# Substitutions in a nanobody designed against RecG

Target, from the Georgenia ATP-dependent DNA helicase RecG: MAEAPSRRRTRVVGVLVAVTYRPSGSPVGLVGRLTDGRTEVDLVWLGRREIPGIAPGRRLVAEGVVYTGGLRPTIFNPAYRLLREDS

Starting nanobody: QVQLVETGGGLVQPGGSLRLSCTASGFFIIVFDMNWVRQAPGKGLEWLSSIDAIEDTLTYADSVKGRFTISRDNAKNTLYLQMNSLQPDDTAVYFCARTGYFIDDGGKPYWGQGTQVTVSS

The predicted pose of the binder on its target:
């Protein structure tokens, strides 16, 4: 069932599986795809080409409003912190 | 689909040791809070130990602190509970549990079917 877009701030922990830059179109910016091993959310840092430490394989916590109107749930300009590598 | 399978239980004498394993499928354990709980015969659930998903902080109930050690192997997606100095009142069914939230689960906890530990002379 389709649901209305969430406007609630949400905190997620996941592993980055892809990091890309999208210099045209929407969204424009650095895109990190975060997963828990089942579901994915995109983290989009608008206007950024790179962010130190943001790379595939990194575990991080991100917080922001989840938008569900596009291809994949997306958090724009999340508050975030890189977590310890490996376990 | 999310699944947790506990193994490693059995019969052990007082003072003995066991290591329990909990293998997860359908999600990465490193990104959730992971927990061990037990249920002794005729009693409710008792929380024992957790690893926090954000800080990797290990916490323990007073009843097991110093005797039990929680750990995980992220390459095997497996949570462990090393249990030392076991006593008869540690007899219970032991469960691992995933708690926390990603995007669409609403914080629903998941746990396995449990593994029996019996401490008896």

The target site combined a hydrophobic strand surface (V12, V13, L34, V41), the D36–T39 loop, R59 and the C-terminal stretch from R81. Numbering is sequential along each chain, rather than by an antibody scheme. All structures and effects on binding were computed, not measured.

## Trial 1: D56W + I103M

Binder D56 in CDR2 formed a salt bridge with target R59, and I103 in CDR3 rested against target V41. With both replaced, predicted affinity rose. W56 lay against target R59 and R84–D86, M103 added target V12, and binder I54 gained contacts with target R59 and L83. Greater surface burial probably helped, and both substitutions were kept.

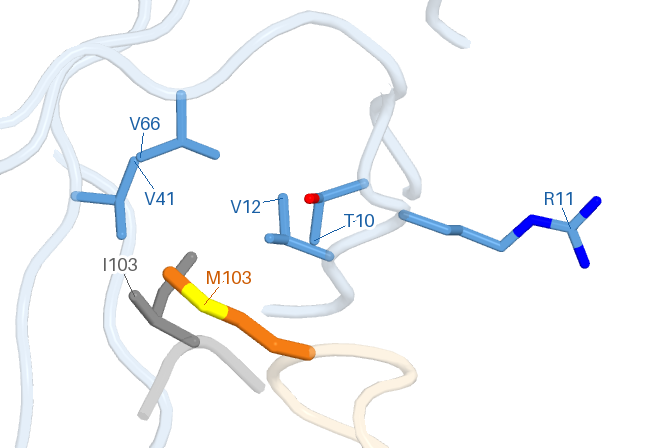
I103M, with the old side chain gray, the new one orange, and target T10, R11, V12, V41 and V66 blue. Dashes in these pictures mark polar contacts in a single prediction; only those that persist from model to model count as bonds in the text.

## Trial 2: F102G

Binder F102 covered target T35, D36 and T39–V41. Removing its side chain was predicted to stabilize the complex. G102 made a backbone-to-backbone hydrogen bond with target V13, while M103 spread onto target L34–D36. Glycine apparently let the main chain approach the strand and freed room for methionine. It was carried forward.

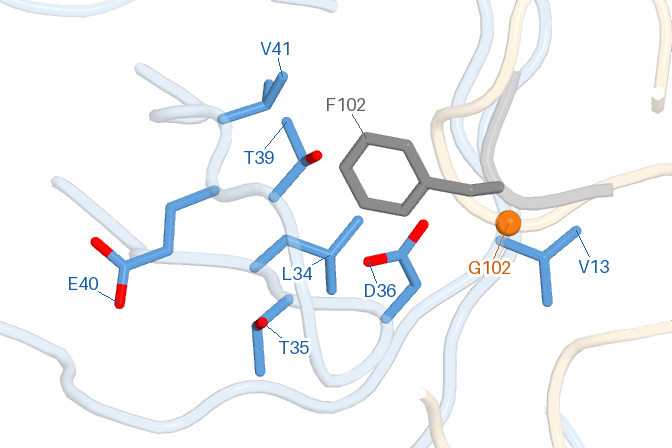
F102G with target V13, L34–D36 and T39–V41.

## Trial 3: Y101Q

Binder Y101 hydrogen-bonded to target R11 and leaned on R11 and V13. Predicted affinity was lower with glutamine, which only grazed R11. The flexible amide probably could not replace the ring's nonpolar surface, and tyrosine stayed.

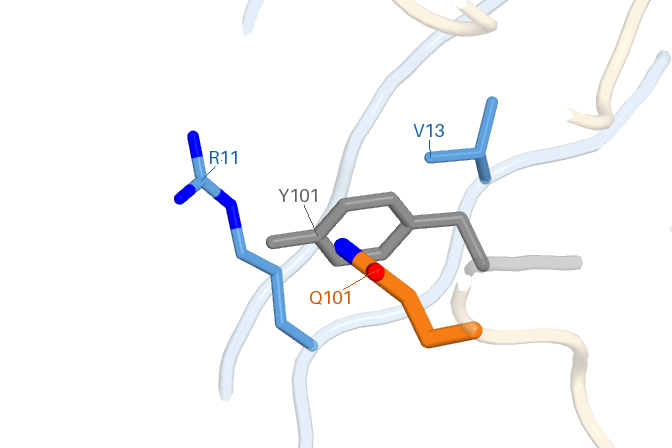
Y101Q beside target R11 and V13.

## Trial 4: G26F + F28Y + I30F

In CDR1, G26 skimmed target G37 and R38, F28 lay against target D36 and G37, and I30 contacted target V15 and R59. Predicted affinity fell, and the set was dropped. The new rings found no additional partners, position 30 lost its backbone hydrogen bond to R59, and binder I54 left target V13. The extra bulk may have disturbed the fit.

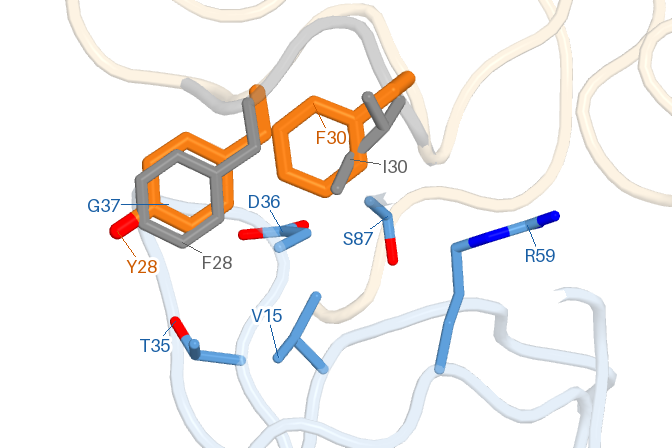
F28Y + I30F with target V15, T35–G37, R59 and S87.

## Trial 5: W56D

Binder W56 spanned target R59 and R84–D86. Restoring aspartate was predicted to destabilize the complex greatly. D56 regained the R59 salt bridge and hydrogen-bonded to target S87, but binder I54 lost its R59 and L83 contacts, and binder R72 sat near the like-charged R59. Tryptophan was retained, its broad packing apparently worth more than a charge pair.

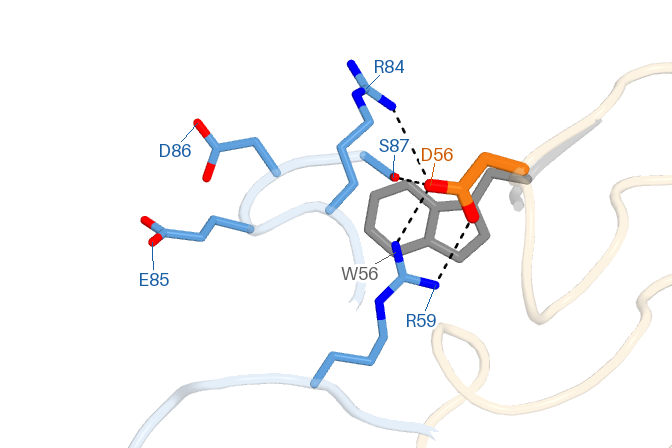
W56D with target R59 and R84–S87.

## Trial 6: I54L + M103T

Binder I54 touched target V13, R59 and L83, while M103 nestled among target V12, L34–D36, T39 and V41. Predicted affinity fell sharply, and the pair was discarded. The nanobody shifted, leaving neither new residue in stable contact. Threonine may be too short and polar, and leucine branches differently from isoleucine, but their effects were not separated.

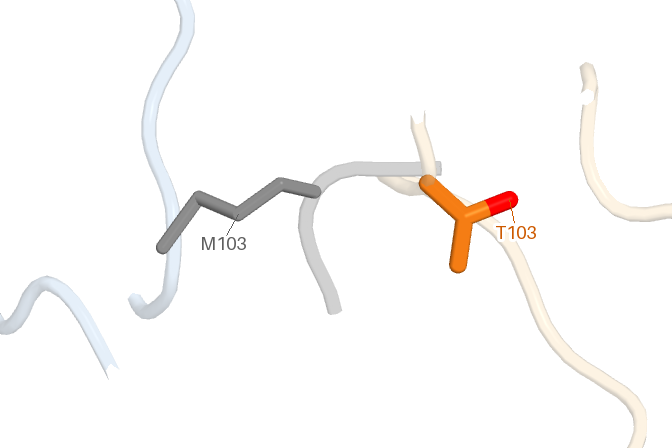
M103T, with the old binder superimposed on the new pose.

## Trial 7: G102I

Binder G102 paired with the backbone of target V13. With isoleucine, predicted affinity was far lower. That hydrogen bond disappeared, and I102 touched target T10 instead. Like phenylalanine before it, isoleucine probably kept the main chain from the strand, so glycine remained.

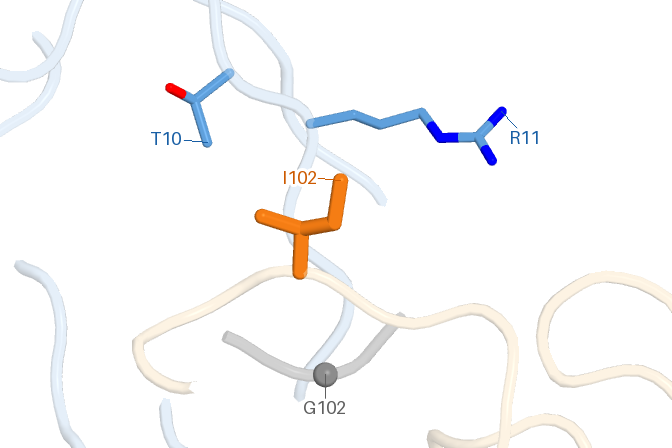
G102I near target T10 and R11, with the old binder overlaid on the new pose.

## Trial 8: G26D + I30D + Y110E

Binder G26 and Y110 brushed target R38, and I30 packed against target V15 and R59. The three acids were predicted to destabilize the complex and were not kept. D26 and E110 both formed salt bridges with R38, but D30 held only a backbone hydrogen bond to R59. Charge pairs compete with water and may not have repaid the lost packing.

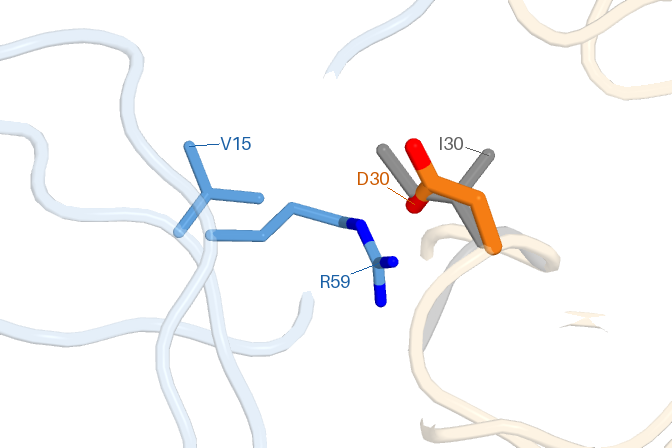
I30D with target V15 and R59.

## Trial 9: E55F

Binder E55 formed a salt bridge with target R81. Predicted affinity fell with phenylalanine. The ring scarcely reached target R81 and R84, and binder I54 lost target V13. This position seemed to suit a complementary charge, and glutamate stayed.

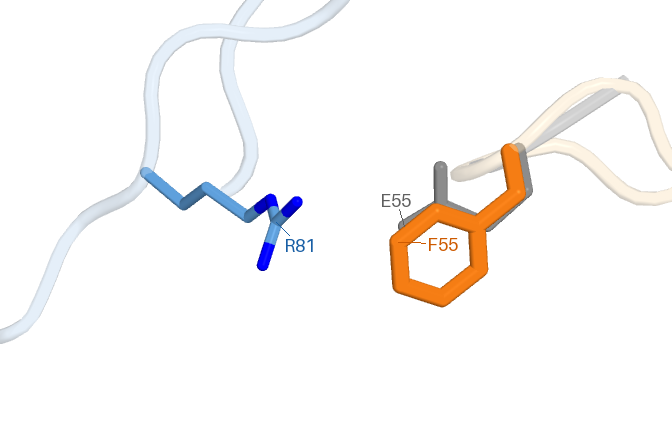
E55F beside target R81.

## Trial 10: G26H + Y101I + D105G

Binder G26 skimmed target G37 and R38, Y101 engaged target R11 and V13, and D105 had no lasting partner. Predicted affinity was higher, making this the best design so far. I101 kept V13 but gave up R11, H26 remained peripheral, and G105 made no stable contact. These contacts do not explain the gain.

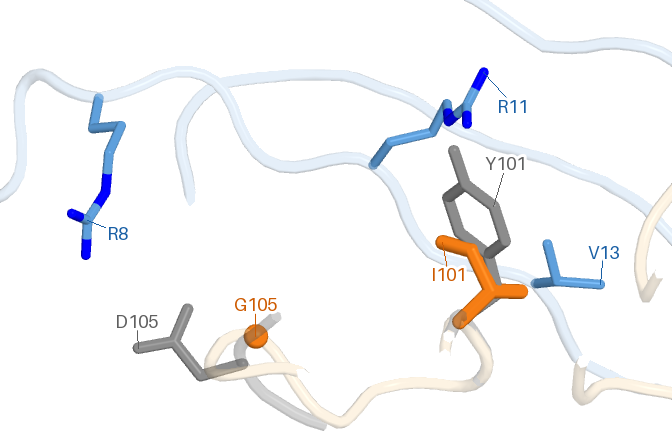
Y101I + D105G with target R8, R11 and V13.

## Trial 11: F27N + E55Q + I101W

Binder F27 grazed target D36 and G37, E55 bonded to target R81 and R84, and I101 rested on target V13. Predicted affinity fell steeply, and the set was rejected. N27 hydrogen-bonded to D36, but Q55 lacked the salt bridge, W101 moved to target R11, and binder G102 lost its bond to V13. The losses apparently outweighed the new hydrogen bonds.

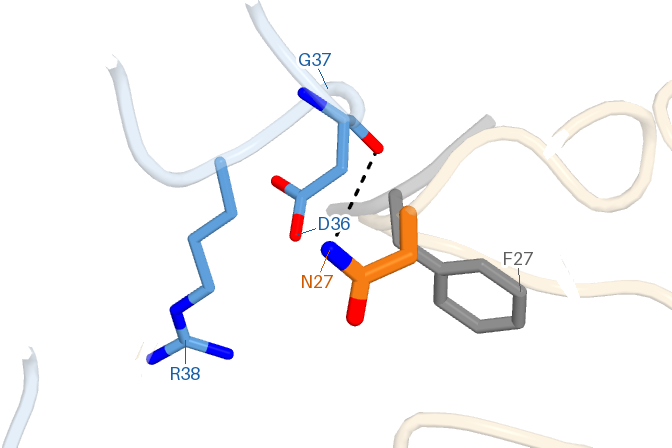
F27N with target D36, G37 and R38.

## Trial 12: W56H + G102S + D104H

Binder W56 covered target R59 and R84–D86, G102 bonded to target V13, and D104 brushed target D36. The combination was predicted to destabilize the complex severely and was set aside. H56 held only R59 and S102 lost the V13 bond, although H104 reached target V66. Two anchors had probably loosened at once.

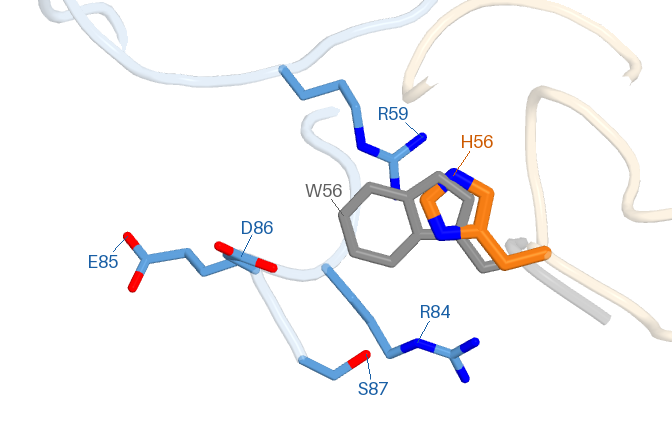
W56H with target R59 and R84–S87.

## Trial 13: W56D

In the best design so far, W56 still lay across target R59 and R84–D86. Aspartate again gave much lower predicted affinity. Despite salt bridges to both R59 and R84, the ring's packing vanished and binder I54 and I101 lost contacts. Tryptophan, which seemed to help seat these other residues, stayed.

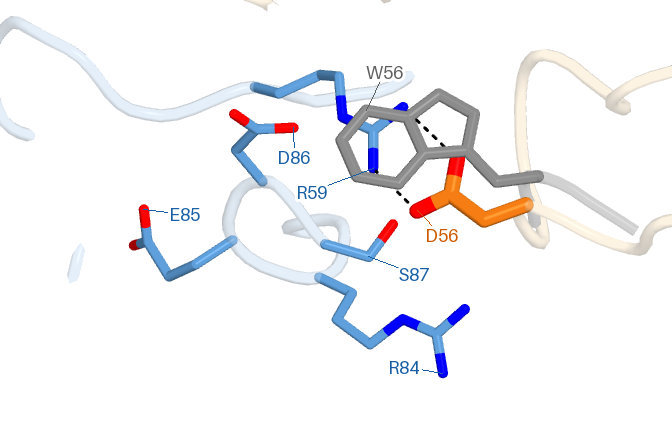
W56D among target R59 and R84–S87.

## Trial 14: H26Y + F27V

Binder H26 and F27 only skirted the target's D36–R38 stretch. Predicted affinity was far lower with the pair, and neither was kept. The new residues touched just as lightly, but binder I101 and G102 both lost target V13. This suggests that changes in CDR1 can alter how CDR3 sits.

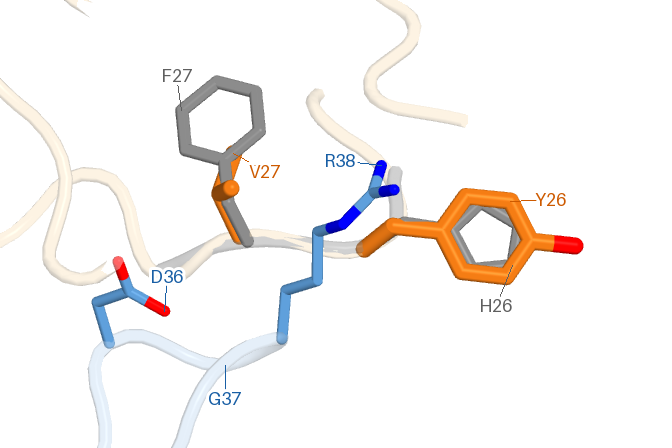
H26Y + F27V with target D36, G37 and R38.

## Trial 15: I30Q + I101F

Binder I30 lay against target R59, and I101 against target V13. Predicted affinity fell greatly, so both isoleucines remained. Q30 kept R59 and added a backbone hydrogen bond to it, but F101 found no steady partner and binder G102 lost its V13 bond. Disruption of CDR3 is a plausible cause, though neither substitution was tested alone.

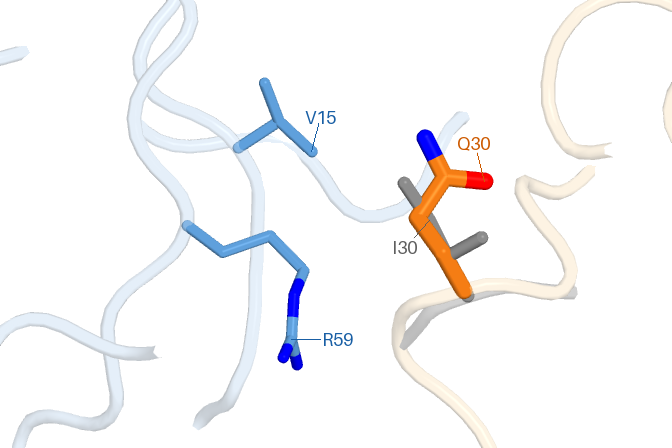
I30Q beside target V15 and R59.

## Trial 16: V31A + D104L

Binder V31 fitted among target V13, G14, D36 and R59, while D104 lightly touched D36. The pair lowered predicted affinity and was dropped. A31 lost G14 and R59, whereas L104 gained target V41, V66 and P73. The new packing may not have offset a gap left by the shorter alanine.

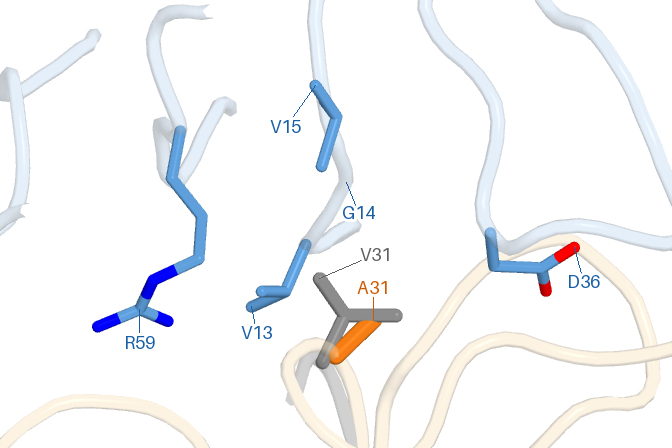
V31A with target V13–V15, D36 and R59.

## Trial 17: H26Q + W56K

Binder H26 grazed target G37 and R38, and W56 spanned target R59 and R84–D86. Predicted affinity was much lower, and the pair was discarded. Q26 changed little. K56 made backbone contacts and a salt bridge with D86 on the target, but brought positive charge near R59 and R84. Repulsion and reduced packing, including that of binder I54 and I101, probably contributed.

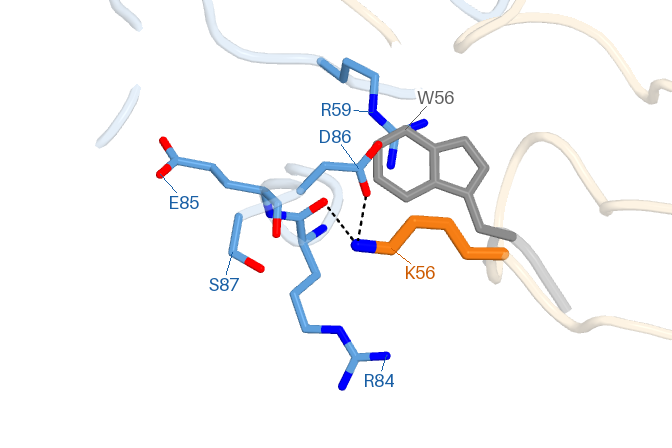
W56K with target R59 and R84–S87.

## Trial 18: F27R

Binder F27 made only glancing contact with target D36 and G37. Arginine was predicted to destabilize the complex strongly and was rejected. R27 had no stable partner, binder F28 lost its backbone bond to D36, and I101 and G102 left target V13. Every variant replacing F27 lost the G102 bond, suggesting that this ring supports the arrangement of the binding loops.

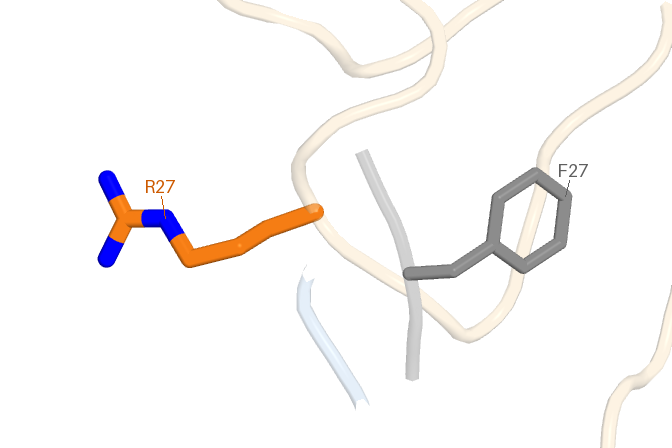
F27R, with the old binder superimposed on the new pose.

## G26H + D56W + Y101I + F102G + I103M + D105G

The best design overall came from trial 10 and included the substitutions of trials 1 and 2. Its predicted affinity was far higher than that of the start, and its interface was modelled with confidence.

Final nanobody: QVQLVETGGGLVQPGGSLRLSCTASHFFIIVFDMNWVRQAPGKGLEWLSSIDAIEWTLTYADSVKGRFTISRDNAKNTLYLQMNSLQPDDTAVYFCARTGIGMDGGGKPYWGQGTQVTVSS

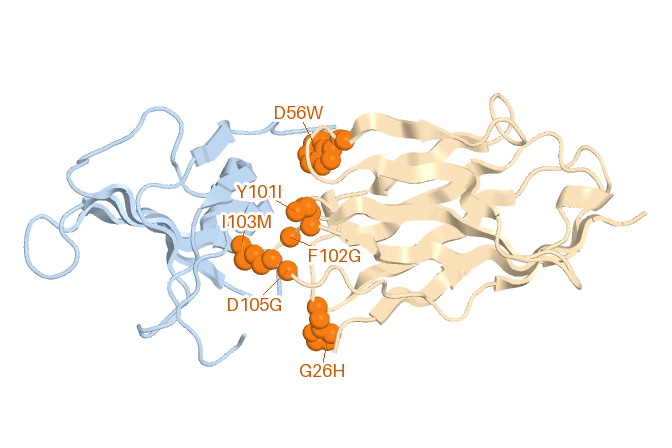
The final complex, with the target pale blue, the binder pale orange and side chains that differ from the start as orange spheres.

## What this target wants from a binder

In CDR3, the predictions favor glycine at 102, whose backbone pairs with target V13, and a long, flexible hydrophobic residue such as methionine at 103 to cover target V12, L34 and V41. Position 101 should keep packing against V13, as isoleucine and tyrosine did.

In CDR2, they favor a broad tryptophan ring at 56 across target R59 and R84–D86, an acid at 55 facing target R81, and isoleucine at 54 against target V13 and L83. In CDR1, they favor phenylalanine at 27 and 28 by the target's D36 loop, with branched aliphatic residues at 30 and 31. The evidence for positions 28, 30, 31, 54 and 103 comes only from combined substitutions.

The predictions argue against bulk at 102, either charge at 56, and trading nonpolar packing for salt bridges. They also caution against replacing a residue such as binder F27 merely because it makes little direct contact.